Mutations in a nanobody designed against a polyketide cyclase

The target was a polyketide cyclase from Pseudomonadota, possibly a single domain of that protein.

Target sequence: MLPARTFSITIARDWRALYEAIWQPEFFPRWASGLAESDLRREGEYWLADGPEGPIRIRFTPHNDYGVMDHHVDLGEGADVHVPLRIVENGAGAEVMLTMFRQPGMDDERFAADIRWINRDLKALKNLIERGGGLDIGA

Starting nanobody, numbered sequentially along the chain like the target: EVQLVESGGGQVETGGSLRLSCQASGSDISYYDMAWFRQRPGKEREFVATIEPISGSTTYGSSVKGRFTISRDNAKSTVYLQMNSLKPEDTAVYYCYADMRFFDSWGQGTQVTVSS

Predicted starting complex, target first:
């Protein structure tokens, strides 16, 4: 078992509408910036992106009714990282939750850096959805 | 793999200014957190400044805030550290640092010496 941290952000959009807007792998690069040096390219059942040490392979969860957007990041040489990512109902809005598992050998500086990337990405998603989509909400 | 080469170090008098450059190759630095660290004689490496990729947001160590400015030019694959009002305590080897999720890279360092 690995140490785990779950990060969340509240987004002012119906959770099911949000899921349908963002579940596809092609949407990830619009908000998730810390993982790769390129957009995603489809290769069979997984997706490729450029990484600092060679190609990165990512497997995404198929479309579902449960708000599950988990993905697996294969960094090469046997390094496979599971990234749980879930959207759940929060009243009229949504809660987006991402779990990070502290990988073996990860020092405190690397762990803190990865946390910073995760929180930045979640905030970018919130801003993208709330500024760009149906957010003429009378506050 | 991103490779980083610092330049612009040298000797300068107290109160003077110096501009460090960090040339990157092997990757597009527009995707990275870029940072400067320094190691003073007999001390551990310490944080100096960082600049976020997309937002350009900057953060500074308390000992340099107000005197140093980090900036980047993605088109030239270069990161800068403008150091003003230099003090003898700023004498150190300065390192360029690049960070992504799961990956980082360090430069070889450039010496800055501030004389009294």
């Amino acid at each position: 078992m690995l140490p785990a941290r779950t990060f969340s952000i509240t987004i002012a959009r119906d959770w099911r509408a949000l899921y349908e807007a963002i579940w596809q792998p092609e949407f990830f690069p619009r908000w998730a910036s810390g993982l790769a040096e390129s957009d995603l390219r489809r290769e069979g059942e997984y997706w490729l992106a450029d990484g600092p040490e060679g190609p990165i392979r990512i497997r995404f969860t198929p479309h579902n009714d449960y708000g599950v957007m988990d993905h697996h990041v294969d960094l090469g040489e046997g390094a496979d990282v599971h990234v749980p990512l879930r959207i759940v109902e929060n009243g009229a809005g949504a809660e987006v939750m991402l779990t990070m598992f502290r990988q073996p050998g990860m020092d405190d500086e690397r762990f803190a850096a990865d946390i910073r990337w995760i929180n930045r990405d979640l905030k970018a998603l919130k801003n993208l959805i709330e500024r760009g989509g149906g957010l003429d909400i009378g506050a | 793999e991103v490779q980083l080469v610092e330049s612009g170090g040298g000797q300068v008098e107290t109160g003077g200014s110096l501009r460090l450059s960090c040339q990157a190759s092997g990757s597009d630095i527009s995707y990275y957190d870029m940072a400067w660290f320094r190691q003073r004689p007999g001390k551990e490496r310490e944080f100096v400044a960082t600049i976020e990729p997309i937002s350009g947001s900057t953060t500074y160590g308390s000992s340099v805030k107000g005197r140093f400015t980090i900036s980047r030019d993605n088109a030239k694959s270069t990161v800068y550290l403008q150091m003003n009002s230099l003090k003898p305590e700023d004498t150190a080897v300065y390192y360029c640092y690049a960070d992504m999720r799961f990956f980082d890279s360090w430069g070889q360092g450039t010496q800055v010496t501030v004389s009294s």

All structures and binding effects described here were computed, and none was measured.

The first design carried Y31->W in CDR1 of the nanobody and was disfavored by the calculation. The original tyrosine had rested against target E37 and formed a hydrogen bond with its backbone. Tryptophan is bulkier and has no hydroxyl, so that bond may have been lost, but the mutant could not be placed reliably on the target and its contacts remained unknown. The starting design was kept.

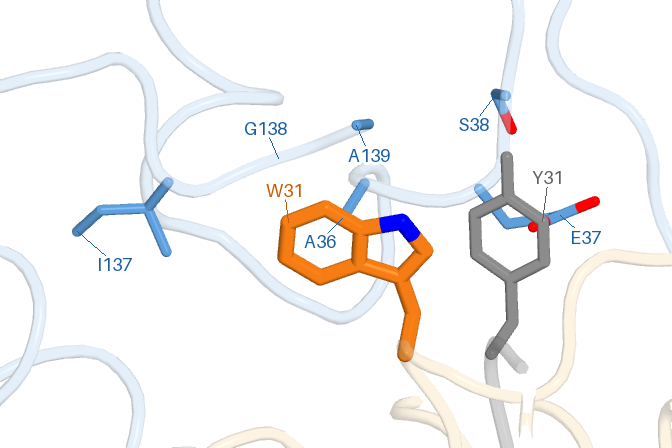
Y31->W near target A36, E37 and S38, with the old side chain in gray, the new one in orange and target residues in blue. Here and below, any dashes link polar atoms that lie close in one sampled model; the text goes by what most predictions agree on, which may be fewer bonds.

The second design combined Y31->V with F103->R in CDR3, and the calculation strongly disfavored it. Binder F103 had lain against target P52, E53 and L75, with its backbone hydrogen-bonded to target R110. Arginine brought a charge to a partly nonpolar surface, while valine removed the ring and hydroxyl that had served at position 31. Either could have been costly, and no dependable model of the complex emerged to distinguish them.

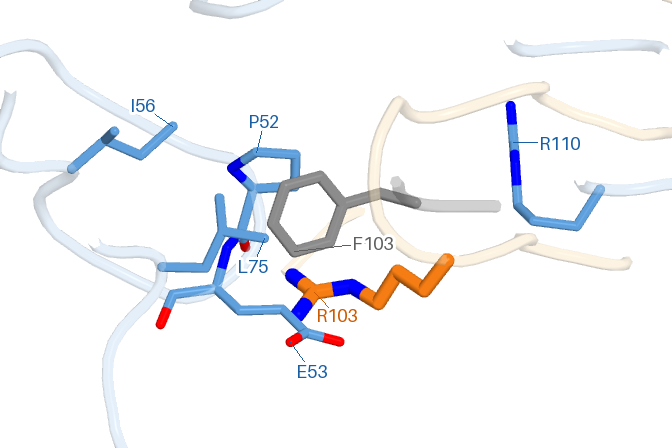
F103->R, overlaid on the earlier design's pose, near target P52, E53, I56, L75 and R110.

Next came I54->T in CDR2 together with F103->Y, a pair that was disfavored relative to the start. Binder I54 had only grazed target S33, so it had little contact to lose. Tyrosine kept the ring at position 103 but added a hydroxyl, which can be costly to bury near a leucine such as target L75. That explanation was tentative, since the binding geometry was uncertain and the mutations were made together.

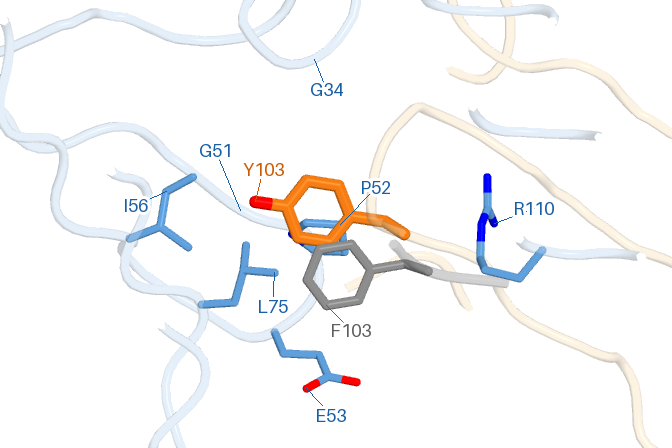
F103->Y near target P52, E53, I56 and L75.

Pairing I54->L with R101->N in CDR3 gave a design that the calculation strongly disfavored. Binder R101 had stretched along D114, W117 and I118 on a target helix, while its backbone bonded to that of target G34. The long arginine side chain can cover nonpolar surface in a way that the short, polar asparagine cannot. This seemed a likelier cause than the conservative exchange at position 54, although the complex could not be modelled with confidence.

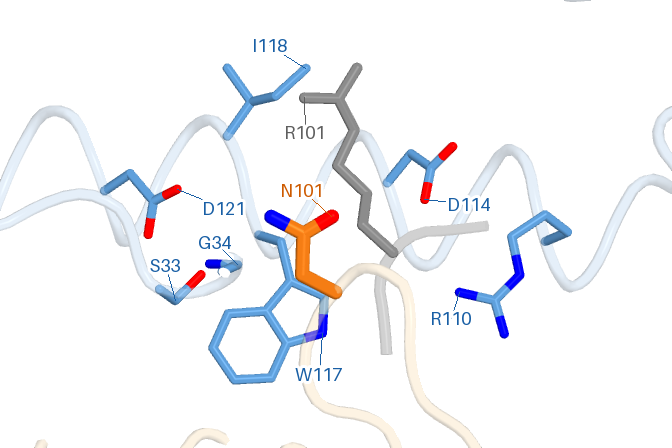
R101->N near target G34, D114, W117 and I118.

The fifth design made R101->N alone, and it too was strongly disfavored. This showed that the mutation was sufficient for a large predicted loss, without any change at position 54. Again there was no trustworthy placement, but the result was consistent with a need for enough bulk at binder position 101 to cover the target helix.

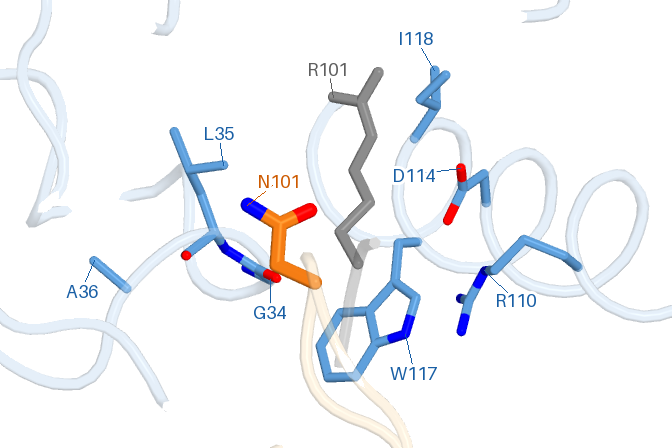
R101->N, overlaid on the earlier design's pose, near target G34, D114, W117 and I118.

Y31->F, D99->E and F103->M were then introduced together, and the calculation strongly disfavored the combination. Binder D99, in CDR3, had formed a salt bridge with target R110 and a hydrogen bond with target W117. Glutamate kept the charge but moved it farther out, phenylalanine dropped the hydroxyl at position 31, and methionine replaced a flat ring with a flexible chain at 103. With the complex unresolved, the loss could not be assigned to any of them. The starting sequence remained the best design so far.

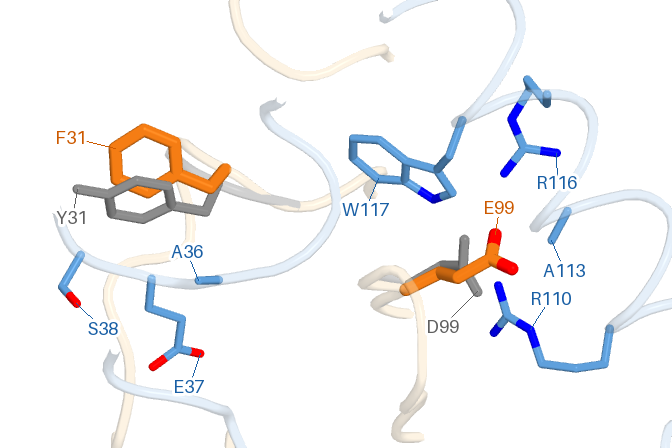
Y31->F and D99->E, overlaid on the earlier design's pose, near target E37, R110, R116 and W117.

The seventh design, with Y97->Q and M100->R in CDR3, was favored by the calculation. Binder M100 had lain along the target loop from G34 to E37 and against P52. Arginine kept the backbone hydrogen bond to target R110, bonded to the backbone of G34, formed a salt bridge with E37 and leaned on W117. A loop offering exposed backbone and an acid is a natural partner for a guanidinium group. The backbone of binder D28 also gained a bond to target E37. Position 97 went from brushing target R110 to having no lasting contact, so the arginine was the more plausible, though unproven, source of the gain. Both mutations were carried forward.

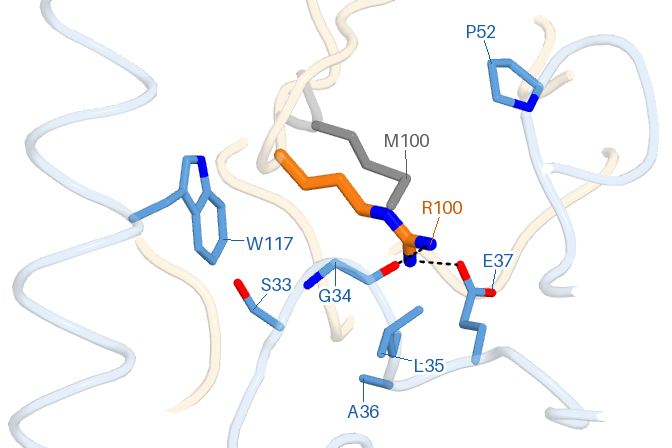
M100->R near target G34, L35, A36, E37, P52 and W117.

On this new background, Y31->S with R100->V was disfavored. Binder Y31 had been resting on target A36 and E37, and serine made hydrogen bonds to E37, as did the neighboring binder S30, while the bond from D28 disappeared. Valine touched target G34 and P52 but gave up the side-chain bond to G34, the salt bridge with E37 and the contact with W117. The new polar contacts in CDR1 apparently did not make up for the loss of the larger side chains, and the seventh design stood.

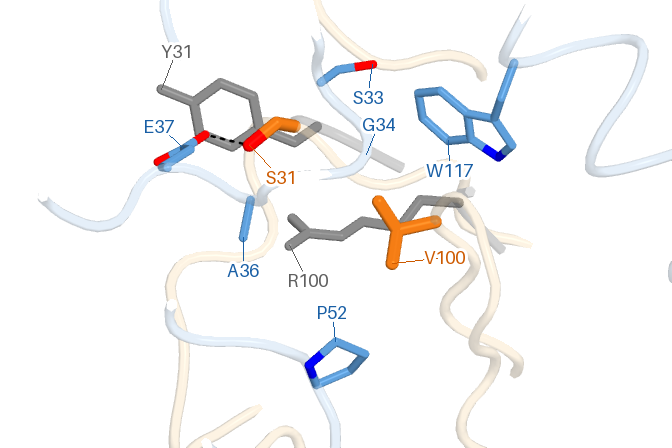
R100->V and Y31->S near target G34, A36, E37, P52 and W117.

The calculation strongly disfavored the ninth design, which combined D99->G with F102->H in CDR3. Binder F102 had sat against target L75, with its backbone bonded to target D114, and histidine offered a smaller, more polar ring to that leucine. Glycine removed the side chain that had engaged target R110 and W117. No reliable complex was obtained, so it was unclear which change mattered more.

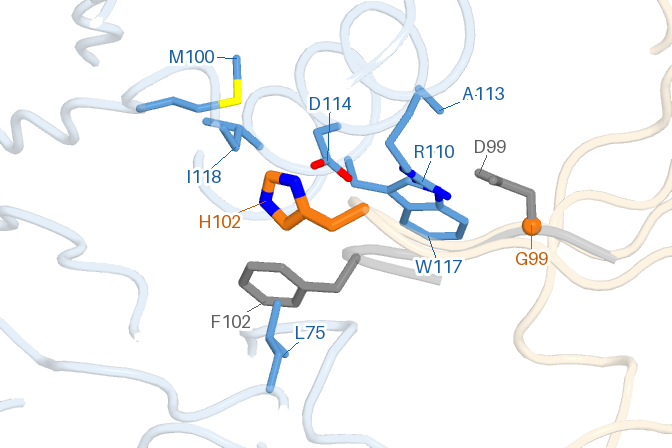
F102->H and D99->G, overlaid on the earlier design's pose, near target L75, R110, D114 and W117.

The tenth design introduced R101->F and F103->W and was disfavored against the best design so far. Phenylalanine covered target D114, W117 and I118 as arginine had, and added both packing and a backbone bond at G34. Tryptophan extended the contact at position 103 from target P52 to E53, I56 and L75. These broader contacts did not explain the outcome, although the loss of a positive charge beside target D114 may have contributed.

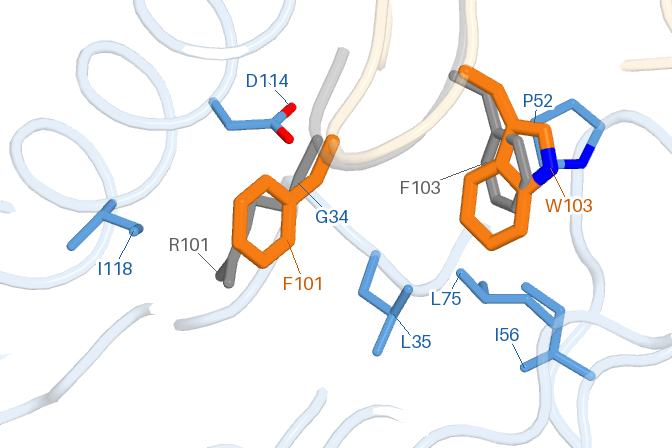
R101->F and F103->W near target G34, P52, I56, L75, D114 and I118.

R101->N was then made by itself in the seventh design, and the calculation strongly disfavored it. Binder R101 had still been lying across target D114, W117 and I118, and with asparagine the nanobody again had no well-defined position. The arginine next door at 100 evidently could not compensate.

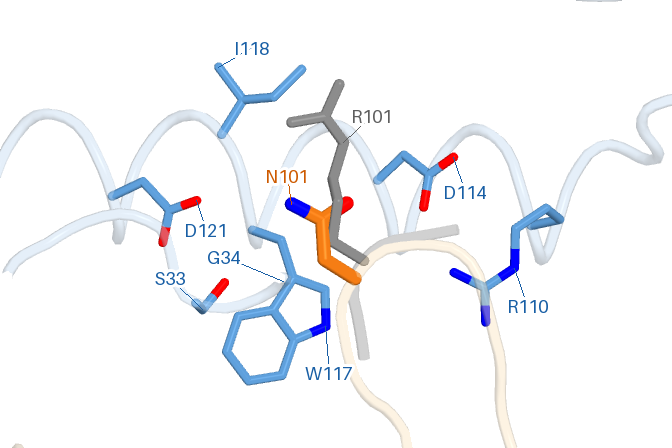
R101->N near target D114, W117, I118 and D121.

The twelfth design joined Y31->W to the CDR2 mutations P53->Q and I54->K, and it was favored. Tryptophan lay against target E37 and D50, where tyrosine had touched A36 and E37. Glutamine preserved the proline's contact with target W117 and added hydrogen bonds to S33 and E37. Lysine turned a position with no stable contact into a salt-bridge partner for target E37, although binder R100 and D28 lost their links to that acid. Elsewhere, R100 bonded to the backbone of target L35 and binder F102 reached target V73. Because Y31->W alone had been disfavored in the starting design, its effect may have depended on the surrounding sequence, or the CDR2 changes may have outweighed it. All three mutations were retained.

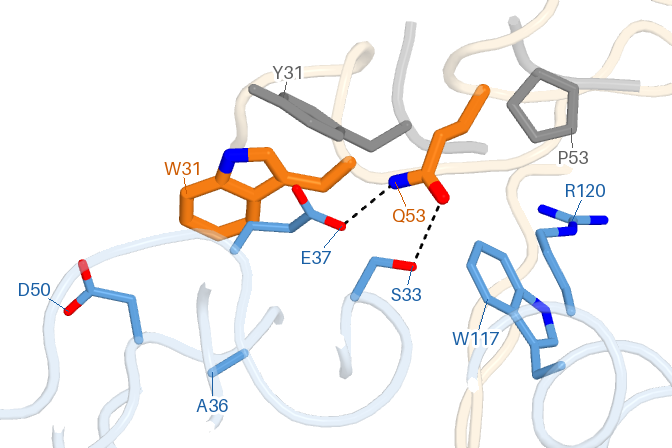
Y31->W and P53->Q near target S33, E37, D50 and W117.

D99->G, now made alone, was favored by the calculation. The aspartate had formed salt bridges with target R110 and R116 and a hydrogen bond with W117, whereas glycine only skimmed W117. Hydrogen bonds from binder E1, Q53 and R100 to target P52, S33 and L35, respectively, were also lost. In exchange, binder W31 spread onto target G51 and P52, and binder S27 bonded to the backbone of P52. Removing the side chain may have let the loops settle differently against the target. The result also cast suspicion on F102->H in the ninth design, though the backgrounds differed. The glycine was kept.

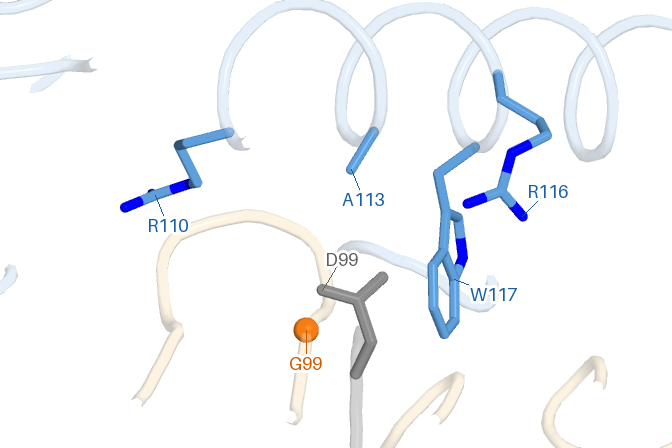
D99->G near target R110, A113, R116 and W117.

Restoring methionine with R100->M was strongly disfavored. In the best design so far, binder R100 had bonded to the backbone of target S33 and G34, regained its salt bridge with E37, and pressed against G34, P52 and W117. Methionine retained only the contacts with P52 and W117. As this was the sole mutation, it suggested that a long side chain was not enough and that the charged, hydrogen-bonding tip mattered.

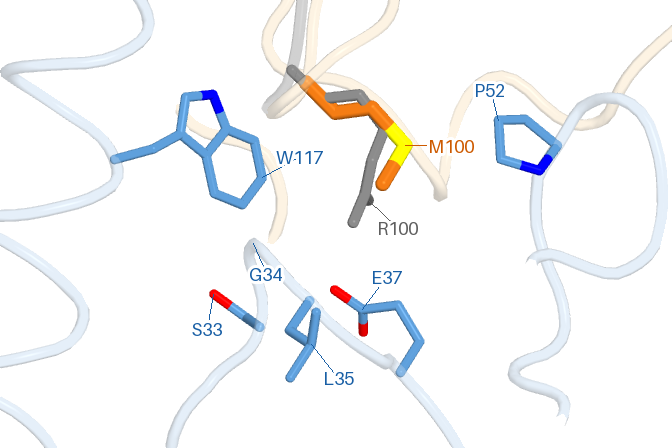
R100->M near target S33, G34, E37, P52 and W117.

The fifteenth design carried W31->Y, Q53->S and R100->I, and the calculation strongly disfavored it. Tyrosine kept contact with target E37 but not with D50, G51 or P52. Serine lost the glutamine's bond to E37 and hardly reached target W117 or R120, while isoleucine touched only target G34. New hydrogen bonds appeared at binder E1, Y32 and R101, but binder S27 and Y32 lost their contacts with target P52, and framework R45 lost a salt bridge with target D107. The result fitted the importance of arginine at 100, without separating the three mutations.

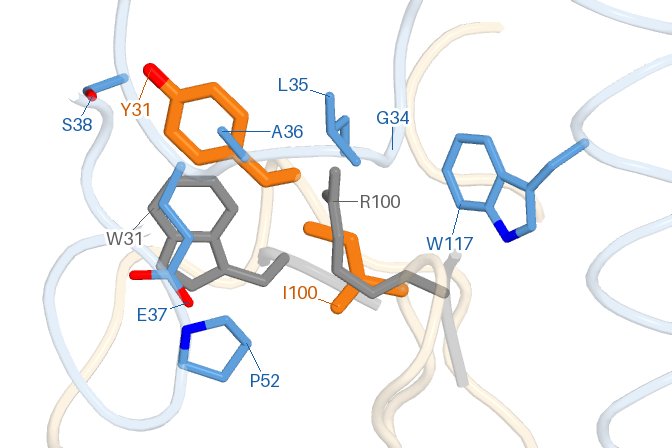
R100->I and W31->Y near target G34, E37, P52 and W117.

G56->L in CDR2 together with Q97->H in CDR3 was favored over the best design so far. Position 56 had no persistent target contact before or after, and histidine only brushed target A113, where glutamine had made no steady contact. Framework W106 gained a hydrogen bond to target D107. The mutated residues' own contacts did not account for the gain, which may have been indirect. Both mutations were kept.

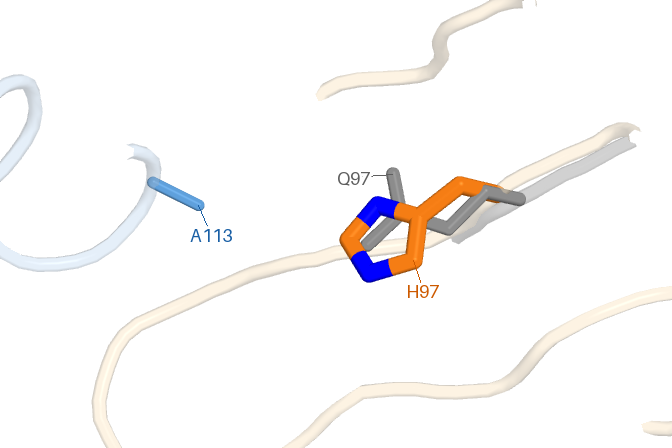
Q97->H near target A113.

This design was the best overall. It was strongly favored over the start, and its interface was predicted with confidence. Relative to the starting nanobody it carried Y31->W, P53->Q, I54->K, G56->L, Y97->H, D99->G and M100->R.

Final nanobody sequence: EVQLVESGGGQVETGGSLRLSCQASGSDISWYDMAWFRQRPGKEREFVATIEQKSLSTTYGSSVKGRFTISRDNAKSTVYLQMNSLKPEDTAVYYCHAGRRFFDSWGQGTQVTVSS

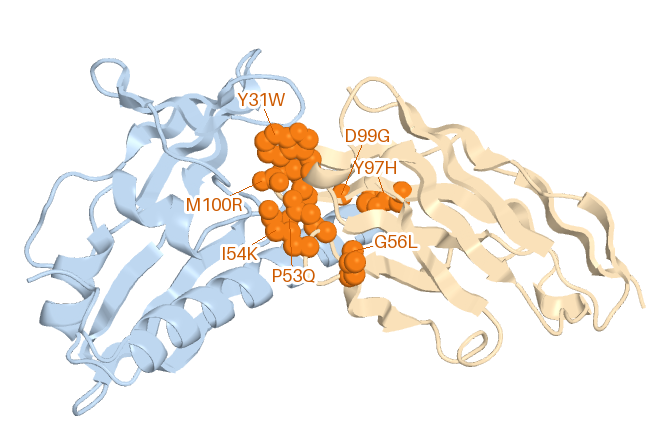
The whole final complex, with the target in pale blue, the nanobody in pale orange and side chains that differ from the start as orange spheres.

Taken together, the predictions favored an interface carried by binder positions 100 to 103, with the firmest evidence for the two arginines. R100 supplied hydrogen bonds to the backbone of target S33 and G34 and a charge for E37, while R101 covered target W117 and I118 and paired with D114. Phenylalanine at 102 met the nonpolar target residues L35, V73, L75, V81 and V83, and phenylalanine at 103 met P52, E53, I56 and L75. Every design that replaced either ring was disfavored, though always alongside other mutations.

Around this core, the predictions favored a combination of a broad aromatic at binder position 31, against target E37 and D50 to P52, with a hydrogen-bonding side chain at 53 and a positive one at 54, both directed at E37. Binder D33 and E52 paired with target R120, and binder D104 with R110, but glycine was preferred to aspartate at 99 once the other changes were in place. The substitutions to avoid, according to the calculation, were nonpolar residues at 100, the short, polar asparagine at 101 and, less certainly, polar or charged replacements at 102 and 103.